# A nanobody against a Spirochaetaceae Prevent-host-death protein

The surface this nanobody covers on the Prevent-host-death protein from Spirochaetaceae is built from helices and loops, with aromatic and aliphatic side chains among a few charged ones. All structures and binding effects here are computed, and none of these nanobodies has been made or assayed.

Target sequence: MRAEELVAEIYRQKLDIQNQGGKPSIVLMSPEAWDQINAWHISLGVMVQAPHMDYITENSIFGLSLEIEKSSALTVQ

Starting nanobody: QLQLVESGGGLVQAGGSMRLSCAASRNIILYEMGWHRQAPGKQRELVAKILFDITNYADSVKGRFTISRDNTKNTVYLQMNSLKVEDTAVYYCAARAFYKREYYWGQGTQVTVSS

Predicted complex (target, then binder):
Amino acid sequence: MRAEELVAEIYRQKLDIQNQGGKPSIVLMSPEAWDQINAWHISLGVMVQAPHMDYITENSIFGLSLEIEKSSALTVQ
Amino acid sequence: QLQLVESGGGLVQAGGSMRLSCAASRNIILYEMGWHRQAPGKQRELVAKILFDITNYADSVKGRFTISRDNTKNTVYLQMNSLKVEDTAVYYCAARAFYKREYYWGQGTQVTVSS
Repeated sequence: MRAEELVAEIYRQKLDIQNQGGKPSIVLMSPEAWDQINAWHISLGVMVQAPHMDYITENSIFGLSLEIEKSSALTVQ
Repeated sequence: QLQLVESGGGLVQAGGSMRLSCAASRNIILYEMGWHRQAPGKQRELVAKILFDITNYADSVKGRFTISRDNTKNTVYLQMNSLKVEDTAVYYCAARAFYKREYYWGQGTQVTVSS
């Protein structure tokens, strides 16, 4: 799965929880998934600038705290 | 190919309100969506843009205009309040996949604000 597809999946899962009245707070993923997202995000900095578009930080995505665990499926909770 | 169709423009009195819609031919969750406008004799300018939950506005419209989107309908909106004659322009919907430089443009919708 490409990095942009992983990012879209995280956002979709967040919206699904919110639409059901939940309050999503964390995203679980494997180190490999995070490495893909991080490498892709770094490469975007060369191609695209978006002021105030800070949706990924070193420890969060879409305001969800990153939880990196071996063999974890990409899961928002 | 992403196709964009604007609607909702027309004639409105100064101080009035109007809502523009832009329907996209596919899912827009990964797209920066925006509204630009071009008044007669002027260059096209950014009005508002939205990516995920992050919005940005031109100074001339802050507090009067609101961009929003409905991902289930693949549609982005521009709510325009407290309209001024200076807001008279053709309004264009724009889209760019947030990981690309290419823009897709609609055909535009005319907004005319009369005094």

Numbering is sequential along each chain and follows no antibody scheme. Each candidate modifies the running best, initially the starting nanobody.

## 1. L51S and I54S

With L51S and I54S in CDR2, predicted affinity decreases. Binder I54 rests against target M53 and Y55, which L51 only grazes. The candidate has no reliable pose, but small, polar serines probably cover this hydrophobic patch poorly.

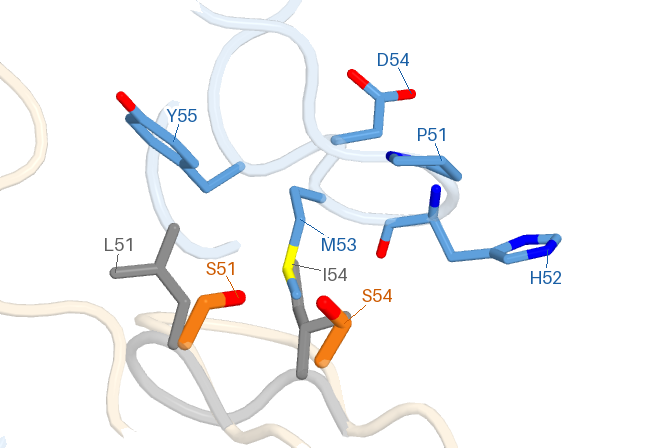
L51S and I54S overlaid on the earlier pose near target M53 and Y55, with old side chains gray, new ones orange and target residues blue. In every panel, a dashed line is a polar contact in that particular model; the text follows the consensus of the predictions, so the two can differ.

## 2. I29W, I54F and R96M

Combining I29W in CDR1, I54F in CDR2 and R96M in CDR3 underperforms in silico. The original residues respectively meet target Y11, cover M53 and Y55, and brush V48. The larger rings may crowd the interface, but the pose is uncertain and no single change can be blamed.

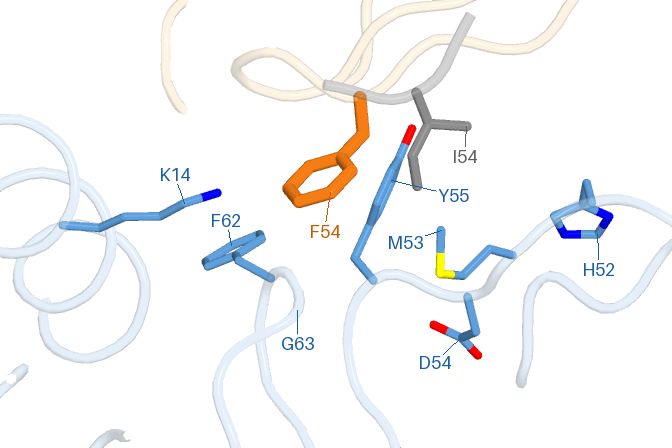
I54F beside target M53, Y55 and F62.

## 3. I54N and Y99F

Predicted affinity decreases when I54N in CDR2 accompanies Y99F in CDR3. Beforehand, binder I54 contacts target M53 and Y55, while binder Y99 lies against target E4, W40 and L44. The candidate cannot be placed confidently, so its contacts are unknown.

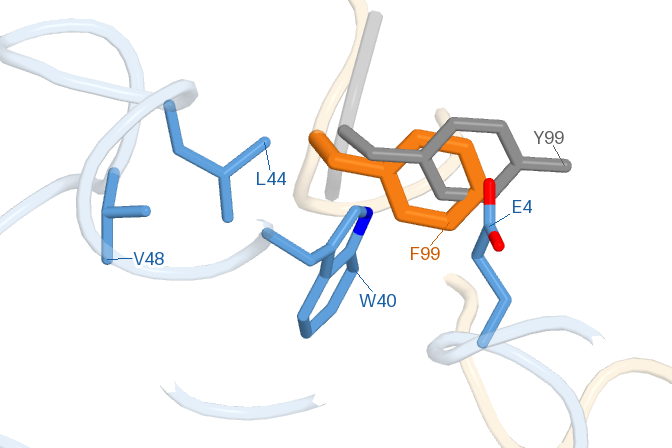
Y99F near target E4, W40 and L44.

## 4. Y99F

Alone, Y99F outperforms the start in silico and becomes the running best, implicating I54N in the previous result. Without its hydroxyl, the ring keeps target E4 but leaves W40 and L44. Elsewhere, binder F98 loses target Y55, and binder R69 gains a hydrogen bond to target Y11. These mixed shifts do not clearly explain the gain.

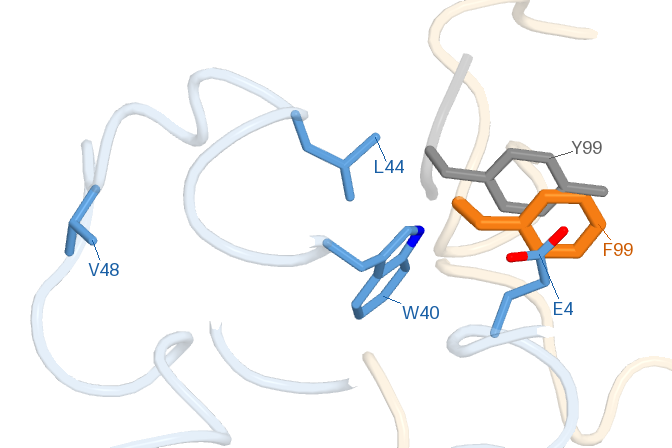
Y99F with target E4, W40, L44 and V48.

## 5. N56L and R101P

N56L in CDR2 and R101P in CDR3 increase predicted affinity greatly, and both are carried forward. Leucine keeps asparagine's contact with target M53 and adds P51. Proline reaches target M47, whereas arginine has no steady partner. Broader nonpolar contact plausibly helps, though the two contributions cannot be separated.

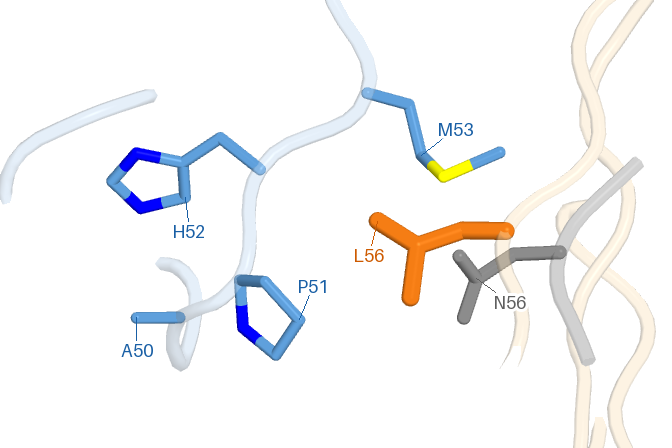
N56L beside target P51 and M53.

## 6. D53W and L56M

The CDR2 pair D53W and L56M underperforms heavily in silico. In the running best, D53 forms a hydrogen bond with target Y11 and a salt bridge with K14, while binder L56 covers target P51 and M53. No dependable pose emerges. Tryptophan cannot form that salt bridge, but either change could be responsible.

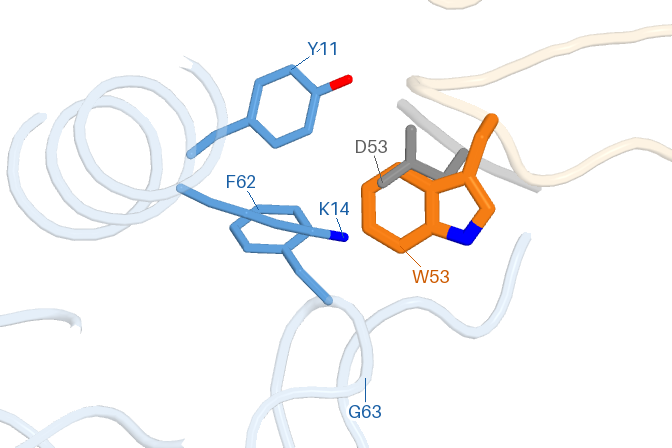
D53W overlaid on the earlier pose near target Y11 and K14.

## 7. L51F

Predicted affinity decreases sharply with L51F in CDR2. The leucine sits against target M53 and Y55 in the running best. A rigid, larger ring may not fit there, although the candidate's placement is unresolved.

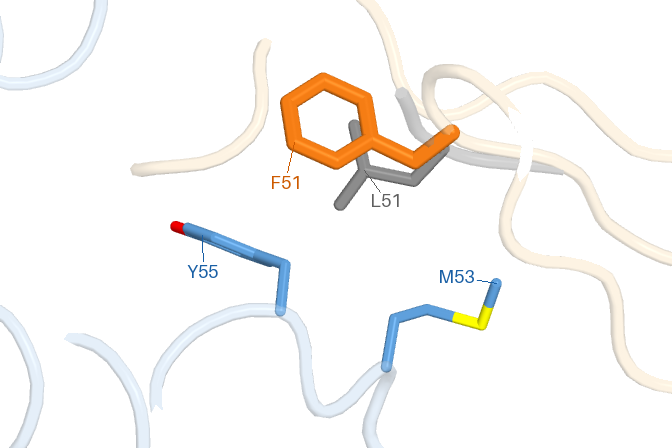
L51F overlaid on the earlier pose beside target M53 and Y55.

## 8. K49Q

K49Q in CDR2 underperforms by a wide margin in silico. Lysine lies along target P51 and M53 and donates a hydrogen bond to the P51 backbone. Glutamine retains only M53, perhaps because it is shorter. Binder P101 also loses target M47, while binder F98 regains target Y55.

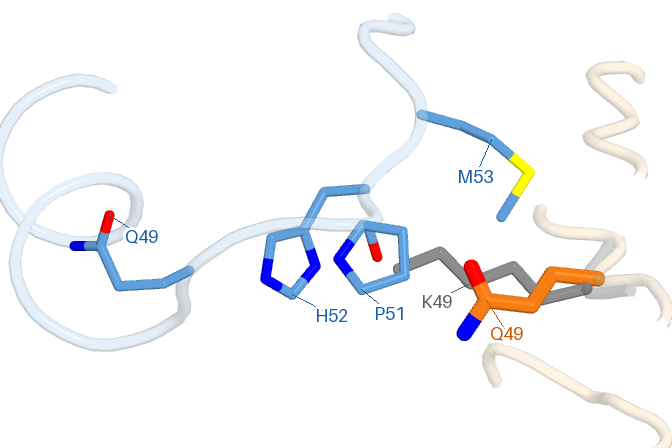
K49Q near target P51 and M53.

## 9. F98I and K100Y

Together, F98I and K100Y in CDR3 greatly decrease predicted affinity. Binder F98 spans target E4, V7, A8 and W40, whereas isoleucine reaches only W40, which binder F99 now also meets. Either residue at binder position 100 merely skims target L44. Losing the F98 ring is the likelier cause, though it is not isolated.

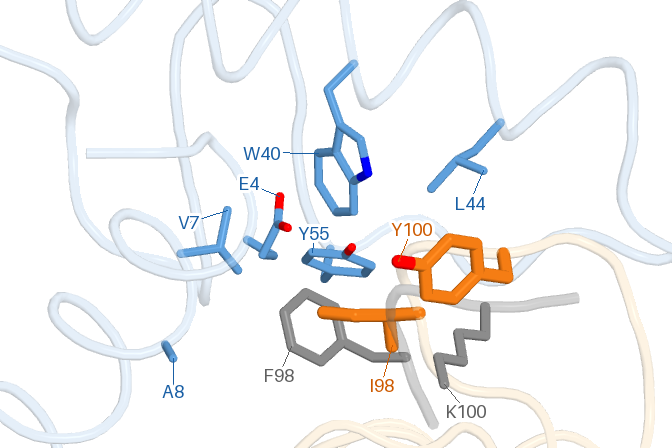
F98I and K100Y with target E4, V7, A8, W40 and L44.

## 10. I54N, F99Y and K100S

A candidate carrying I54N in CDR2 with F99Y and K100S in CDR3 strongly underperforms in silico. Binder position 54 trades target M53, D54 and Y55 for contact with H52 and a hydrogen bond to its backbone. Position 99 moves from target E4 to W40 and L44, and position 100 grazes target M47 instead of L44.

The whole pose shifts. Binder I29, L30 and D53 gain contacts with target R12, E4 and Y11 respectively, but binder L46 and K49 lose target P51, hydrogen bond included. The new contacts apparently fail to compensate for those lost along the target loop.

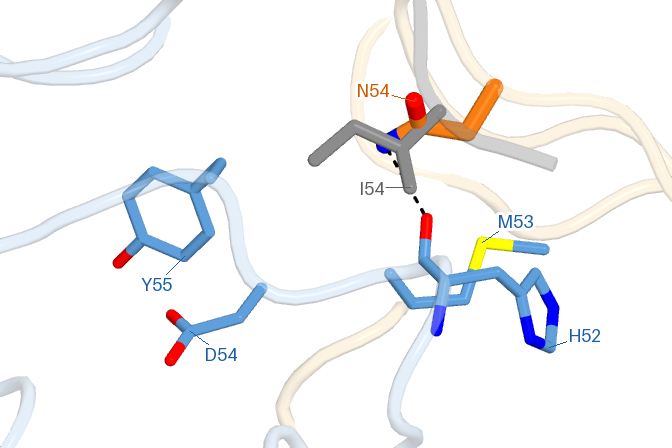
I54N beside target H52, M53, D54 and Y55.

## 11. F99A

F99A in CDR3 brings a large decrease in predicted affinity. It removes the ring that lies against target E4, and no trustworthy pose results. A methyl group is probably too small to stand in.

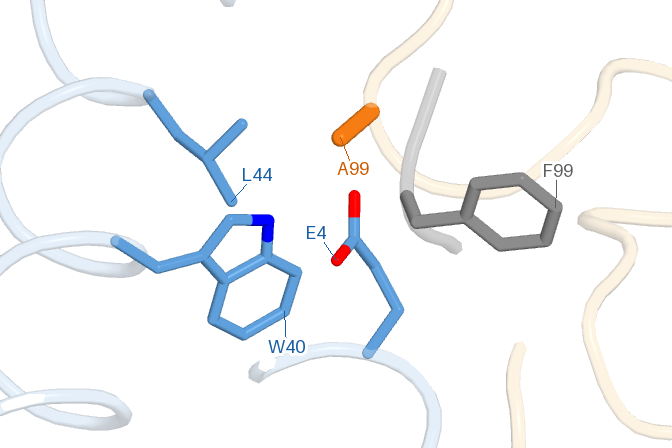
F99A near target E4, W40 and L44.

## 12. L30A

With L30A in CDR1, the nanobody underperforms severely in silico. Leucine contacts target A8, whose small side chain presumably needs a partner with reach. The alanine candidate's binding mode is uncertain.

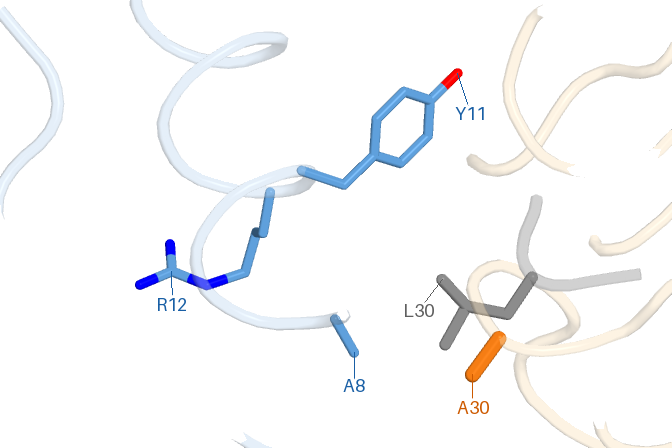
L30A near target A8, Y11 and R12.

## 13. A97P, F99Y and K100S

The CDR3 changes A97P, F99Y and K100S increase predicted affinity, and all enter the running best. Position 97 has no steady target contact before or after, and position 99 stays on target E4. Serine brushes target V48 as well as L44.

Such similar contacts do not explain the gain. Proline may stiffen CDR3 in a useful shape, but it is never tried alone. Since candidate 10 shares the other two changes, I54N again looks suspect there.

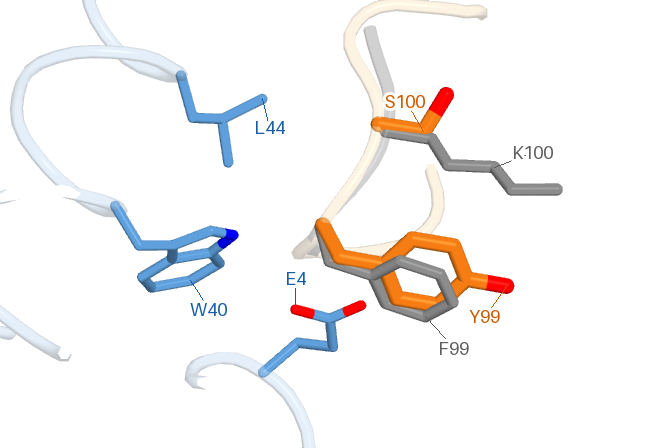
F99Y and K100S with target E4, W40 and L44.

## 14. L30M, K49F and L56I

Predicted affinity decreases steeply on combining L30M in CDR1 with K49F and L56I in CDR2. Binder L30 meets target A8, while K49 and L56 share target P51 and M53. Phenylalanine cannot supply lysine's hydrogen bond, which is one possible cause, but the new contacts are unresolved.

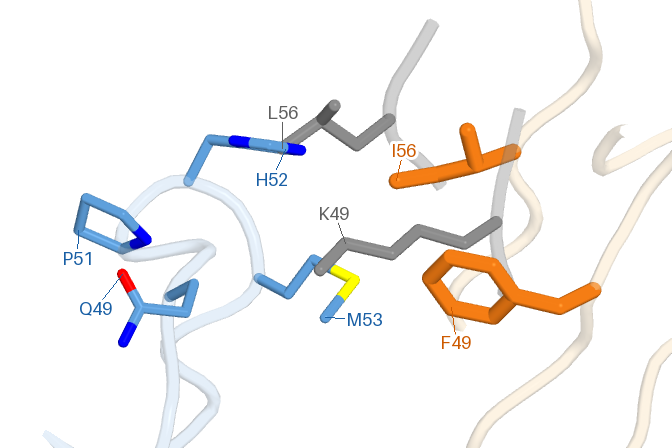
K49F and L56I beside target P51 and M53.

## 15. L30V

L30V in CDR1 underperforms the running best in silico. Valine loses leucine's contact with target A8 and finds no steady replacement. Together with L30A, this suggests that side-chain length matters here.

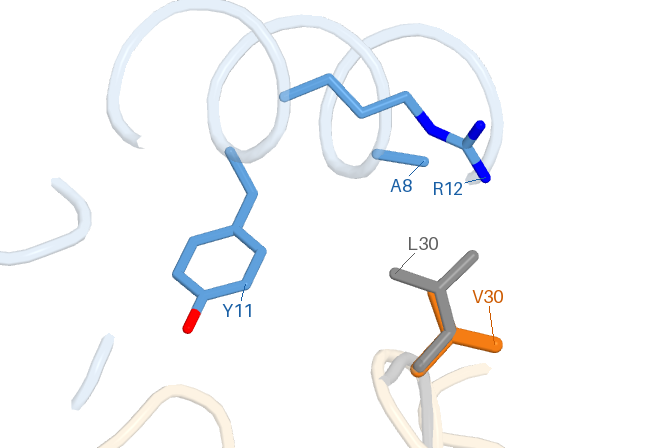
L30V near target A8, Y11 and R12.

## 16. R96E and F98I

Pairing R96E with F98I in CDR3 decreases predicted affinity substantially. Binder R96 leans on target V48, and binder F98 bridges target E4, V7, A8 and W40. No reliable pose is found. F98I is shared with candidate 9, but the charge reversal may also contribute.

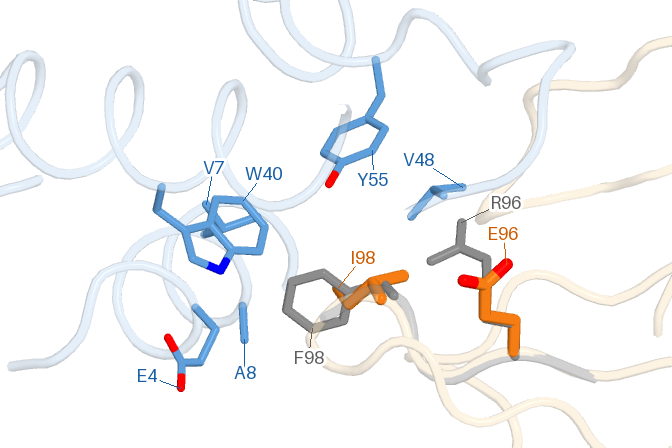
R96E and F98I overlaid on the earlier pose near target V7, A8, W40 and V48.

## 17. L56T

In silico, L56T in CDR2 underperforms greatly. Leucine covers target P51 and M53, a nonpolar surface that the shorter, more polar threonine probably suits less well. Its own contacts cannot be assigned with confidence.

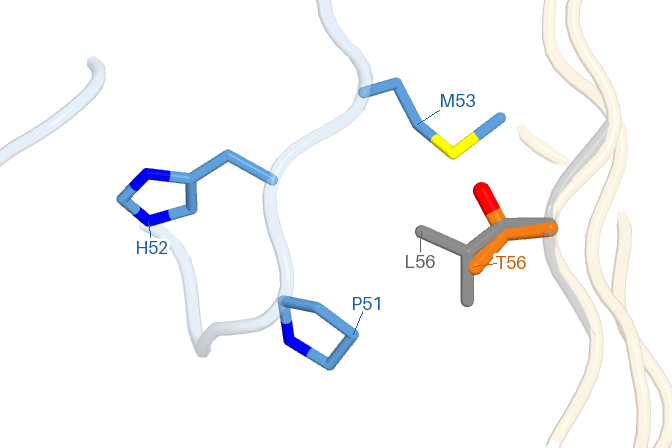
L56T overlaid on the earlier pose beside target P51 and M53.

## 18. I54G and S100E

I54G in CDR2 plus S100E in CDR3 sharply decreases predicted affinity. Glycine removes the side chain covering target M53 and Y55, while glutamate adds charge where serine skims target L44 and V48. Either could be costly, and the pose is uncertain.

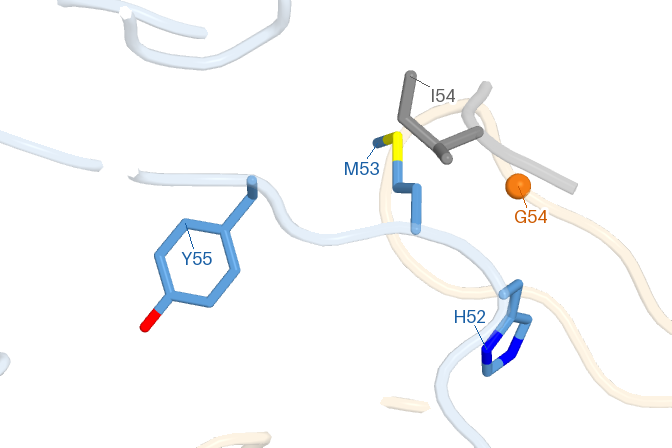
I54G near target H52, M53 and Y55.

## What the target asks of a binder

Candidate 13 is the overall best. It has a confidently modelled interface and far outperforms the start in silico. It carries N56L, A97P, K100S and R101P, with position 99 restored to tyrosine.

Final nanobody: QLQLVESGGGLVQAGGSMRLSCAASRNIILYEMGWHRQAPGKQRELVAKILFDITLYADSVKGRFTISRDNTKNTVYLQMNSLKVEDTAVYYCAARPFYSPEYYWGQGTQVTVSS

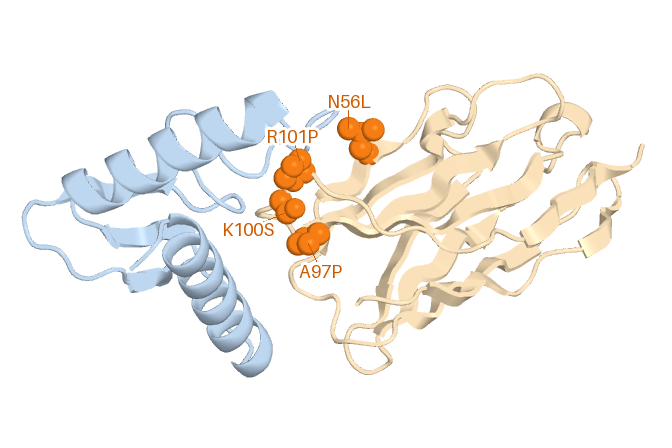
The final complex, with the target pale blue, the binder pale orange and side chains differing from the start as orange spheres.

Along the target loop bearing P51, M53 and Y55, the predictions favor aliphatic cover from binder L51, I54 and L56, with K49 hydrogen bonding to the backbone. Framework L46 also touches target P51, and binder R96 and P101 extend the interface to target V48 and M47.

Against the target helices, they favor leucine's reach at binder position 30, an aromatic ring at 99 and probably phenylalanine at 98. Binder I29, F52 and the hydrogen-bonding D53 surround target Y11, though none is varied alone.

The predictions disfavor shortening binder positions 30 or 99, and placing glutamine at 49, phenylalanine at 51 or threonine at 56. Every candidate replacing I54 also underperforms in silico, always alongside other changes, so isoleucine remains the best-supported choice there.